The target is the bacterial small ribosomal subunit protein bS6.

Target sequence: MTKGGKMLNKYESMVVITPTLSEENAKKENESIKDFIKKNGGEILNSDEWGKKRLAYQINKFKEGYYFINYFTLDSTKLTKLDRFYKLHEYVIRNNILTK

Starting minibinder sequence: GEEEDREIVELFIRVFRRAVRRGNSPADAAERFIAQYGDRLTVPAVEQIIRFLIHEAERATDEKLRDEIVLAIDWFLDFFDELLQ

Predicted structure:
Amino acid sequence: MTKGGKMLNKYESMVVITPTLSEENAKKENESIKDFIKKNGGEILNSDEWGKKRLAYQINKFKEGYYFINYFTLDSTKLTKLDRFYKLHEYVIRNNILTK
Amino acid sequence: GEEEDREIVELFIRVFRRAVRRGNSPADAAERFIAQYGDRLTVPAVEQIIRFLIHEAERATDEKLRDEIVLAIDWFLDFFDELLQ
């Protein structure tokens, strides 16, 4: 997709949410992430919930987390905003963003 | 370069598929691969490997296999963070 001479790229992002939340509240946090993407001009293509999984090693003493995979479009100039949103998010304990 | 990245990614895919086919742990295979080949893993190569693993986890119908793939992803994500430091 193209918007005003800027290119929307496709991304996939794994987000791991703290196990201290209920599954319901972890889902609400992932919905907030999807809302942020949409507010920044993106479109959610798919969202998968893998549930609570063990981590390969501890992150801040957590041994598990709730895994979500979001597939979306976003203007590449907005990736820094999304990265900062993840970093400021109290309940996101791990994330990545990959181009497709 | 791009050819070396392609070669190391293809090697991991072969190692991963052999482990799954033989009923061995893909997570163990990932950990050992990083230990053995880490000096040759670039950011682009690790991104391709993680993308491959996410795809495999999405299409896996066996939950035990999916759990193992998620562990493999975690090993590569941890290594990816180290590369970016």
């Amino acid at each position: 997709m193209t918007k005003g001479g800027k290119m929307l790229n496709k991304y996939e992002s794994m987000v791991v949410i703290t196990p201290t939340l209920s599954e319901e509240n972890a889902k609400k946090e992932n919905e907030s992430i999807k809302d942020f993407i949409k507010k920044n001009g993106g479109e959610i293509l798919n969202s998968d919930e893998w549930g609570k999984k063990r981590l390969a090693y501890q992150i801040n003493k957590f041994k598990e987390g709730y895994y979500f995979i979001n597939y979306f479009t976003l203007d590449s100039t907005k990736l820094t905003k999304l990265d900062r949103f993840y970093k400021l998010h109290e309940y996101v304990i791990r994330n990545n963003i990959l181009t497709k | 370069g791009e050819e070396e990245d392609r070669e190391i990614v293809e090697l991991f895919i072969r190692v991963f598929r052999r482990a799954v086919r033989r009923g061995n742990s893909p997570a163990d295979a990932a950990e050992r691969f990083i230990a053995q080949y880490g000096d040759r893993l670039t950011v682009p190569a690790v991104e391709q490997i993680i993308r491959f693993l996410i795809h495999e986890a999405e299409r896996a119908t066996d939950e035990k296999l999916r759990d193992e793939i998620v562990l493999a992803i975690d090993w590569f994500l941890d290594f990816f963070d180290e590369l970016l430091q």

All structures and binding effects here are model predictions, and experiments might show otherwise.

The double mutant D74Q/D78S, on binder helix 4, is predicted to bind more weakly than the starting design, which remains the baseline. D74 lies against target L55, A56 and Y67, hydrogen-bonding to Y67 and the A56 backbone, while D78 rests on target Y57. The mutant cannot be placed reliably on the target, so its contacts are unknown. Losing the negative charges may matter, but this pair cannot show which mutation is responsible.

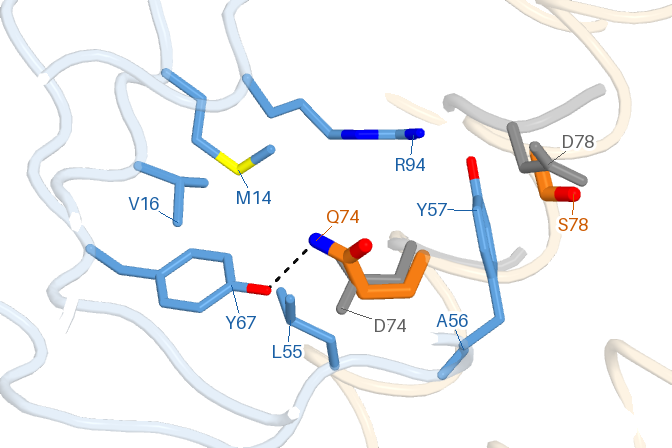
D74Q and D78S near target A56, Y57, Y67 and R94, with old side chains in gray, new ones in orange and target residues in blue. These views use one predicted model apiece and draw its polar contacts as dashes; the text counts only contacts that most of the models share.

E58W, on binder helix 3, is expected to hurt. The glutamate touches target W50 and hydrogen-bonds to target Y71, although it also sits against the like-charged target D48. Tryptophan would remove that repulsion, but it yields no dependable model of the complex. Its large ring may simply not fit here.

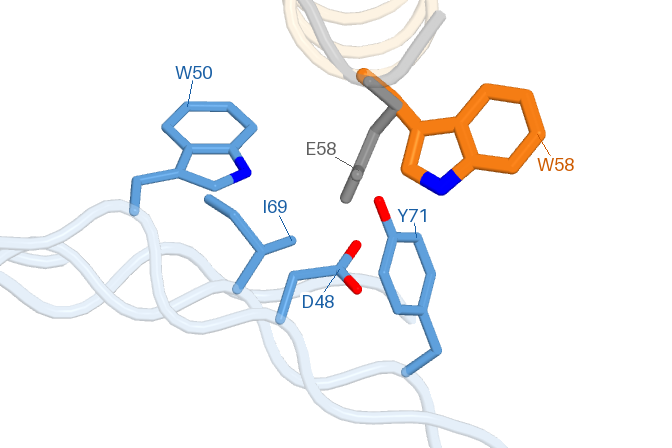
E58W beside target D48, W50, I69 and Y71.

I8V, on binder helix 1, leaves predicted binding about the same. Neither side chain keeps a lasting contact with the target, so trimming a methyl group plausibly matters little. The baseline keeps I8.

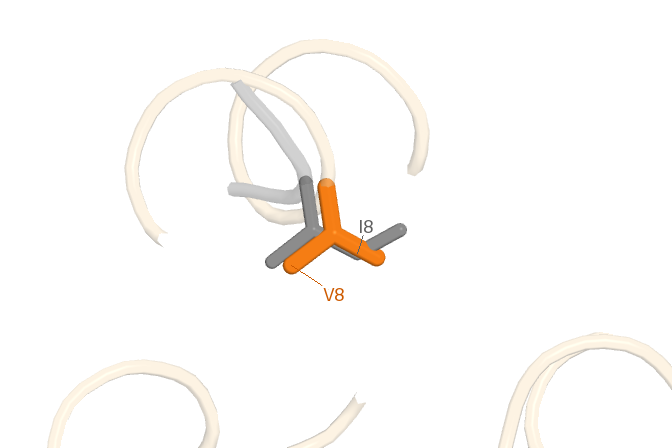
I8V, with no target residue close enough to draw.

For I73Y, on helix 4, the predicted effect is negative. The isoleucine makes a nonpolar contact with target M14 and W50. How the mutant would sit is uncertain, but tyrosine is longer and carries a polar hydroxyl, and either feature could suit this hydrophobic patch poorly.

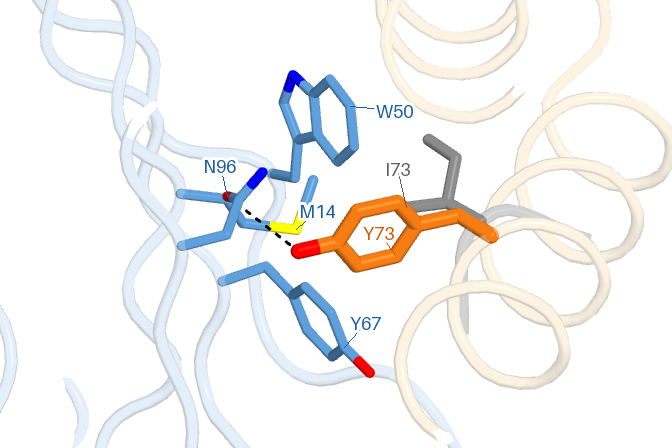
I73Y among target M14, W50, Y67 and N96.

W75I, also on helix 4, comes out ahead in the prediction and becomes the baseline. The tryptophan leaned on target A56, whereas the isoleucine meets target Y57. Binder E31 also gains a hydrogen bond to that tyrosine, and binder D74 loses touch with target L55. The smaller side chain may let the binder settle more comfortably against this edge of the target.

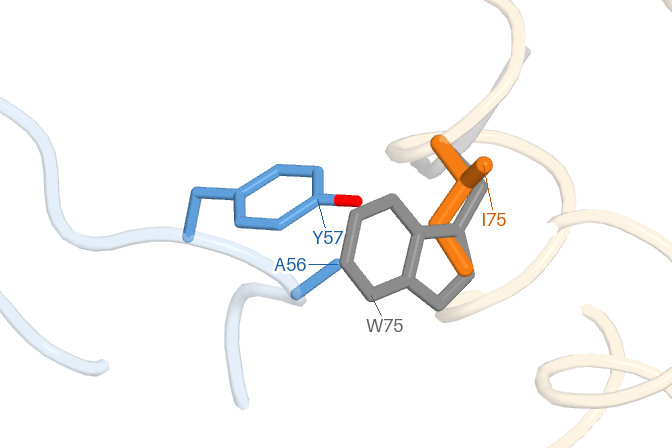
W75I next to target A56 and Y57.

D74Q on its own is computed to be strongly unfavorable. In this baseline the aspartate hydrogen-bonds to the target's Y67 and A56 backbone and forms a salt bridge with target R94. Glutamine can still make hydrogen bonds but has no charge to pair with arginine. That is a likely reason for the drop, though there is no trustworthy mutant structure to check it against.

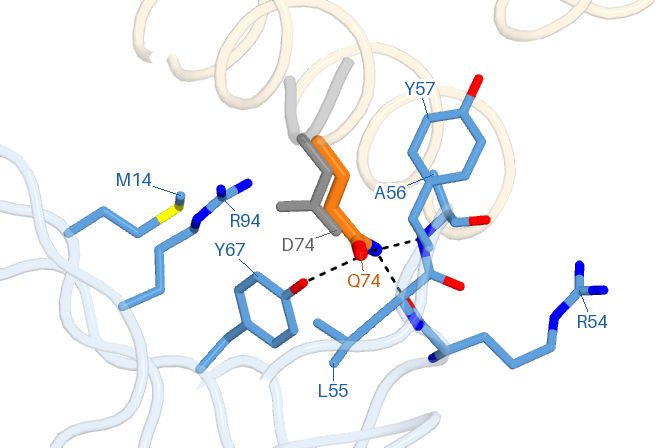
D74Q with target L55, A56, Y67 and R94.

With D67L, earlier in helix 4, the design is predicted to bind much more weakly. The aspartate forms a salt bridge with target K53, which a hydrophobic leucine cannot replace. The mutant's position on the target is unresolved, but the result suggests that this charge pair helps anchor the helix.

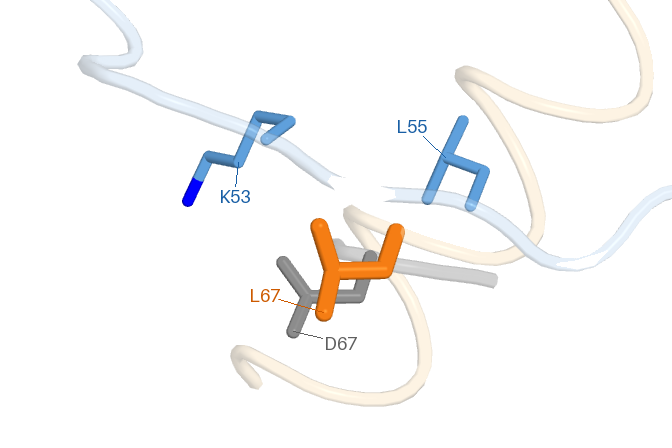
D67L alongside target K53 and L55.

I54K, on helix 3, falls far behind in the prediction. The isoleucine lies against the ring of target W50, and the lysine mutant finds no well-defined binding arrangement. Lysine probably gives up a hydrophobic contact while forcing a charge to shed some of its surrounding water, which is costly.

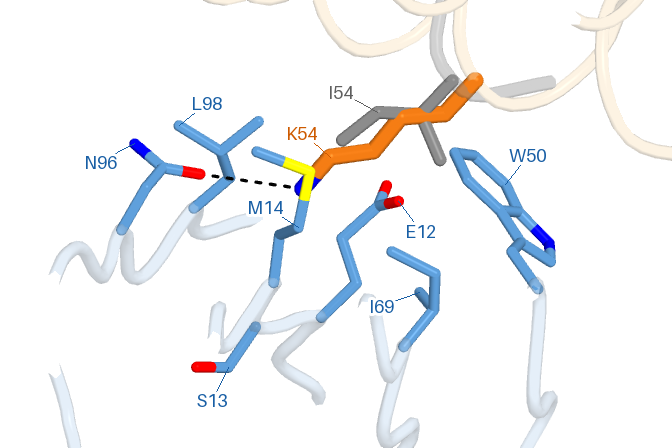
I54K amid target E12, M14, W50 and I69.

F80K, toward the end of helix 4, is expected to help and is carried forward. The phenylalanine had no consistent partner on the target, but the lysine hydrogen-bonds to target N96. Binder R51 also comes into contact with target E12. Unlike binder position 54, this site seems to offer lysine a suitable polar setting, so the same amino acid can have opposite effects depending on its neighbors.

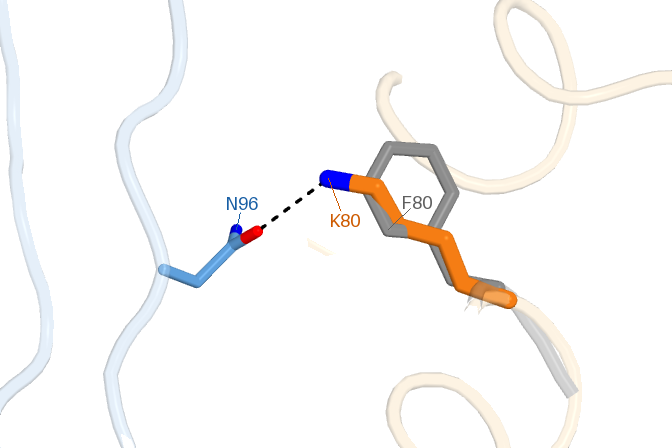
F80K near target N96.

L77I, one turn back along the helix, is computed to be favorable and joins the baseline. Leucine touched target R94 and N96, while isoleucine touches target M14 and N96. Branching closer to the backbone may fit it better against the methionine.

Helix 3 changes its contacts too. Binder E47 gains hydrogen bonds to target T99 and to the backbone of T99 and K100. Binder R51 gives up its packing against target E12 and its bond to the T99 backbone, and binder E58 no longer presses on target D48. The benefit therefore need not be purely local.

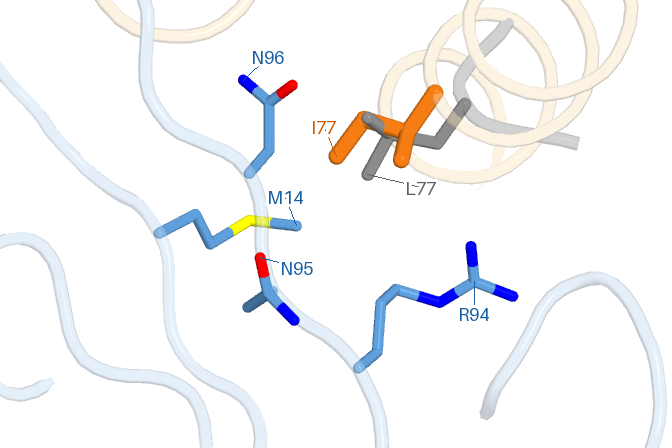
L77I with target M14, R94, N95 and N96.

The predicted effect of D74P is negative. Proline rests against target L55 and Y67 but lacks the aspartate's hydrogen bonds and its salt bridge to target R94. Elsewhere, hydrogen bonds from binder E31 to target Y57 and from binder E47 to target T99 disappear. New contacts, including binder D78 with target R94, apparently do not compensate. Proline may also strain the helix, since it has no backbone NH to donate.

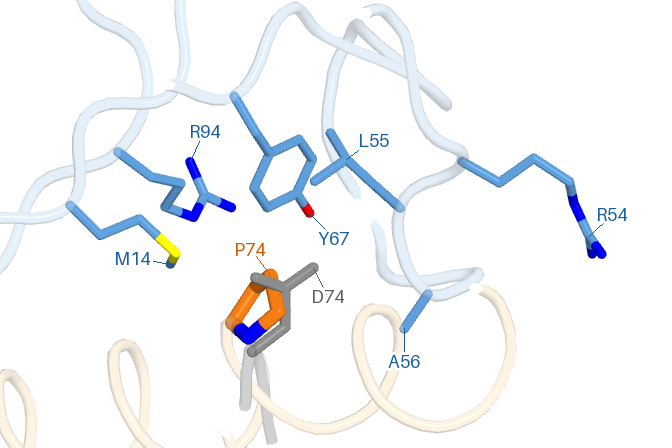
D74P beside target L55, A56, Y67 and R94.

I50Y, on helix 3, is expected to hurt badly. The tyrosine keeps the isoleucine's contact with target L98 and also reaches target N96, but binder E47 loses its hydrogen bonds to target T99 and K100. The bulky ring may push this part of the helix away from the target's terminal loop, gaining a contact at the expense of more valuable ones.

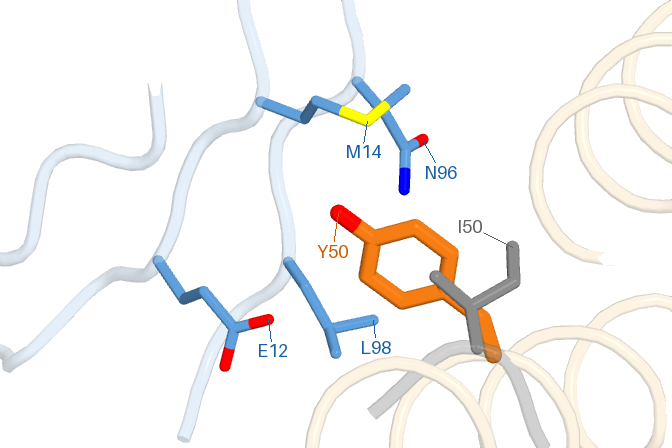
I50Y near target E12, M14, N96 and L98.

At the neighboring position, R51V comes out behind in the prediction. In the current baseline, the arginine forms a salt bridge with target E12, lies along target L98 and hydrogen-bonds to the target K100 backbone. Valine preserves only the L98 contact, and binder E47 loses its bonds to the loop's backbone as well. Both reach and positive charge seem useful here.

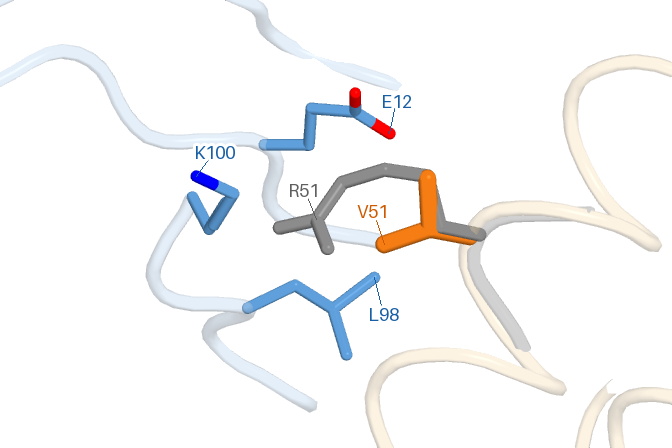
R51V with target E12, L98 and K100.

The double mutant E58T/D74E is predicted to bind more tightly, and both mutations enter the baseline. T58 only grazes target D48, W50 and Y71, giving up the hydrogen bond to Y71 but removing a negative charge beside D48. E74 retains the hydrogen bond to target Y67 and the salt bridge to target R94, and it now reaches target K63 in place of A56.

Nearby, binder D67 and V70 pick up target L55, and binder I54 meets target E12. Binder L71 leaves target R54 and A56, and binder E31 loses its bond to target Y57. Reduced repulsion and a longer acidic side chain are both plausible contributors, but neither mutation is tested alone.

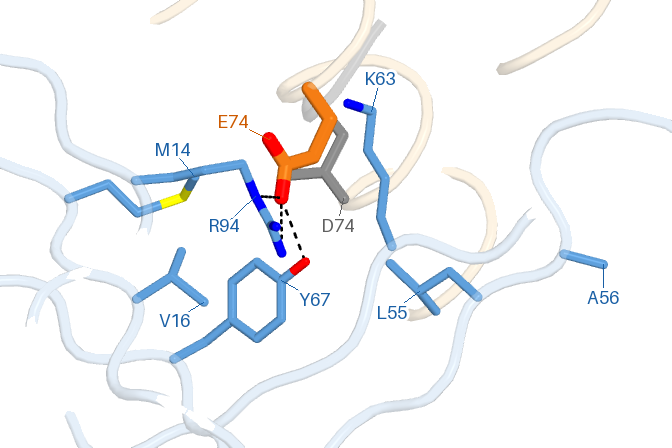
D74E among target A56, K63, Y67 and R94.

E47Y, on helix 3, is computed to be highly unfavorable. Tyrosine lies against target L98 and T99 but makes none of the glutamate's hydrogen bonds to the terminal loop. Binder R51 also loses its bond to target K100, and binder I54 parts from target E12 and I69, although binder L71 and E74 gain contact with target A56. As with I50Y, the loss of a polar grip on the loop may explain the drop.

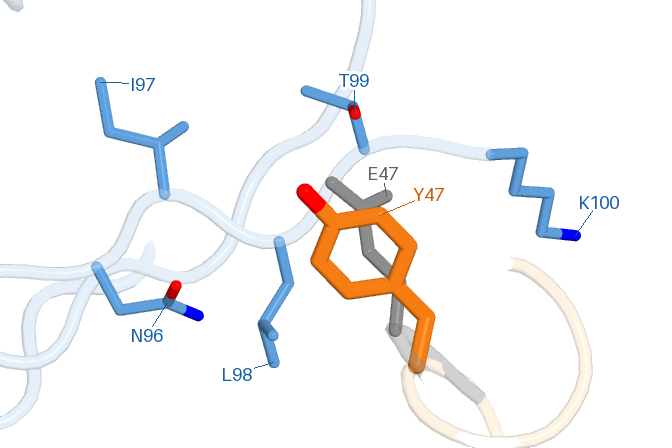
E47Y alongside target L98, T99 and K100.

D78N, on helix 4, is predicted to bind far more weakly. In this baseline the aspartate forms a salt bridge with target K63, whereas asparagine rests on target Y57. Binder D67 and V70 lose target L55, binder L71 trades target Y57 for A56, and binder E74 gains target L55 and a bond to the A56 backbone. Because the old and new side chains are nearly the same size, the missing charge is the likeliest cause.

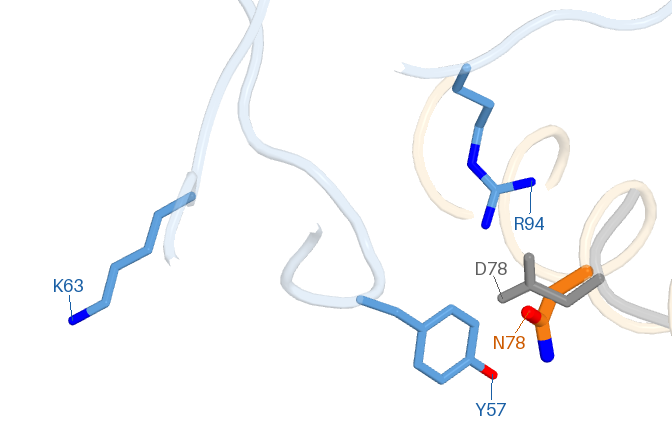
D78N near target Y57, K63 and R94.

The best design overall carries E58T, D74E, W75I, L77I and F80K. It comes out far ahead of the start in the prediction, and its interface is modelled with confidence.

Final sequence: GEEEDREIVELFIRVFRRAVRRGNSPADAAERFIAQYGDRLTVPAVEQIIRFLIHEATRATDEKLRDEIVLAIEIFIDFKDELLQ

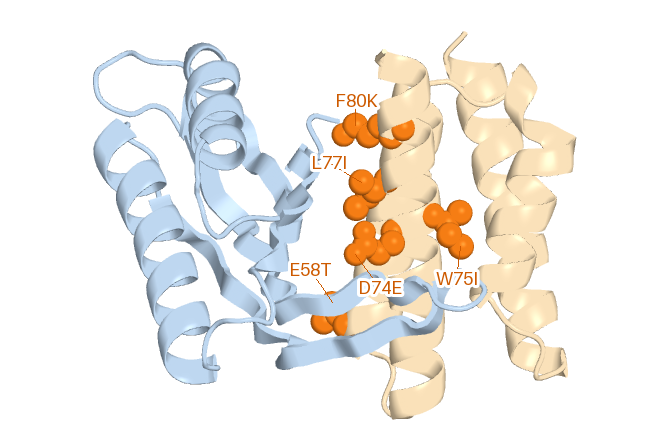
The final complex, with the target in pale blue, the binder in pale orange and the side chains that differ from the start as orange spheres.

Against bS6, the predictions favor a binder whose helices 3 and 4 lay compact nonpolar side chains across the target's strands. Binder I54, A57, V70 and I73 gather around target W50, binder I73 and I77 meet target M14, and binder I50 covers target L98. Isoleucine is also preferred to tryptophan at binder position 75.

Around this center, they favor matched charges and hydrogen bonds. Acidic side chains at binder positions 67, 74 and 78 pair with target K53, R94 and K63, respectively. Binder R51 pairs with target E12, binder E47 holds the target's T99–K100 loop, and binder K80 bonds to target N96 and the I97 backbone. A small, neutral threonine at binder position 58 does well, at least alongside E74.

The predictions argue against neutralizing the acids at binder positions 67, 74 and 78, putting proline at 74, placing lysine at 54 or replacing R51 with a short nonpolar residue. They also disfavor large aromatic rings at 47, 50, 58 and 73, even where a ring touches a new target residue.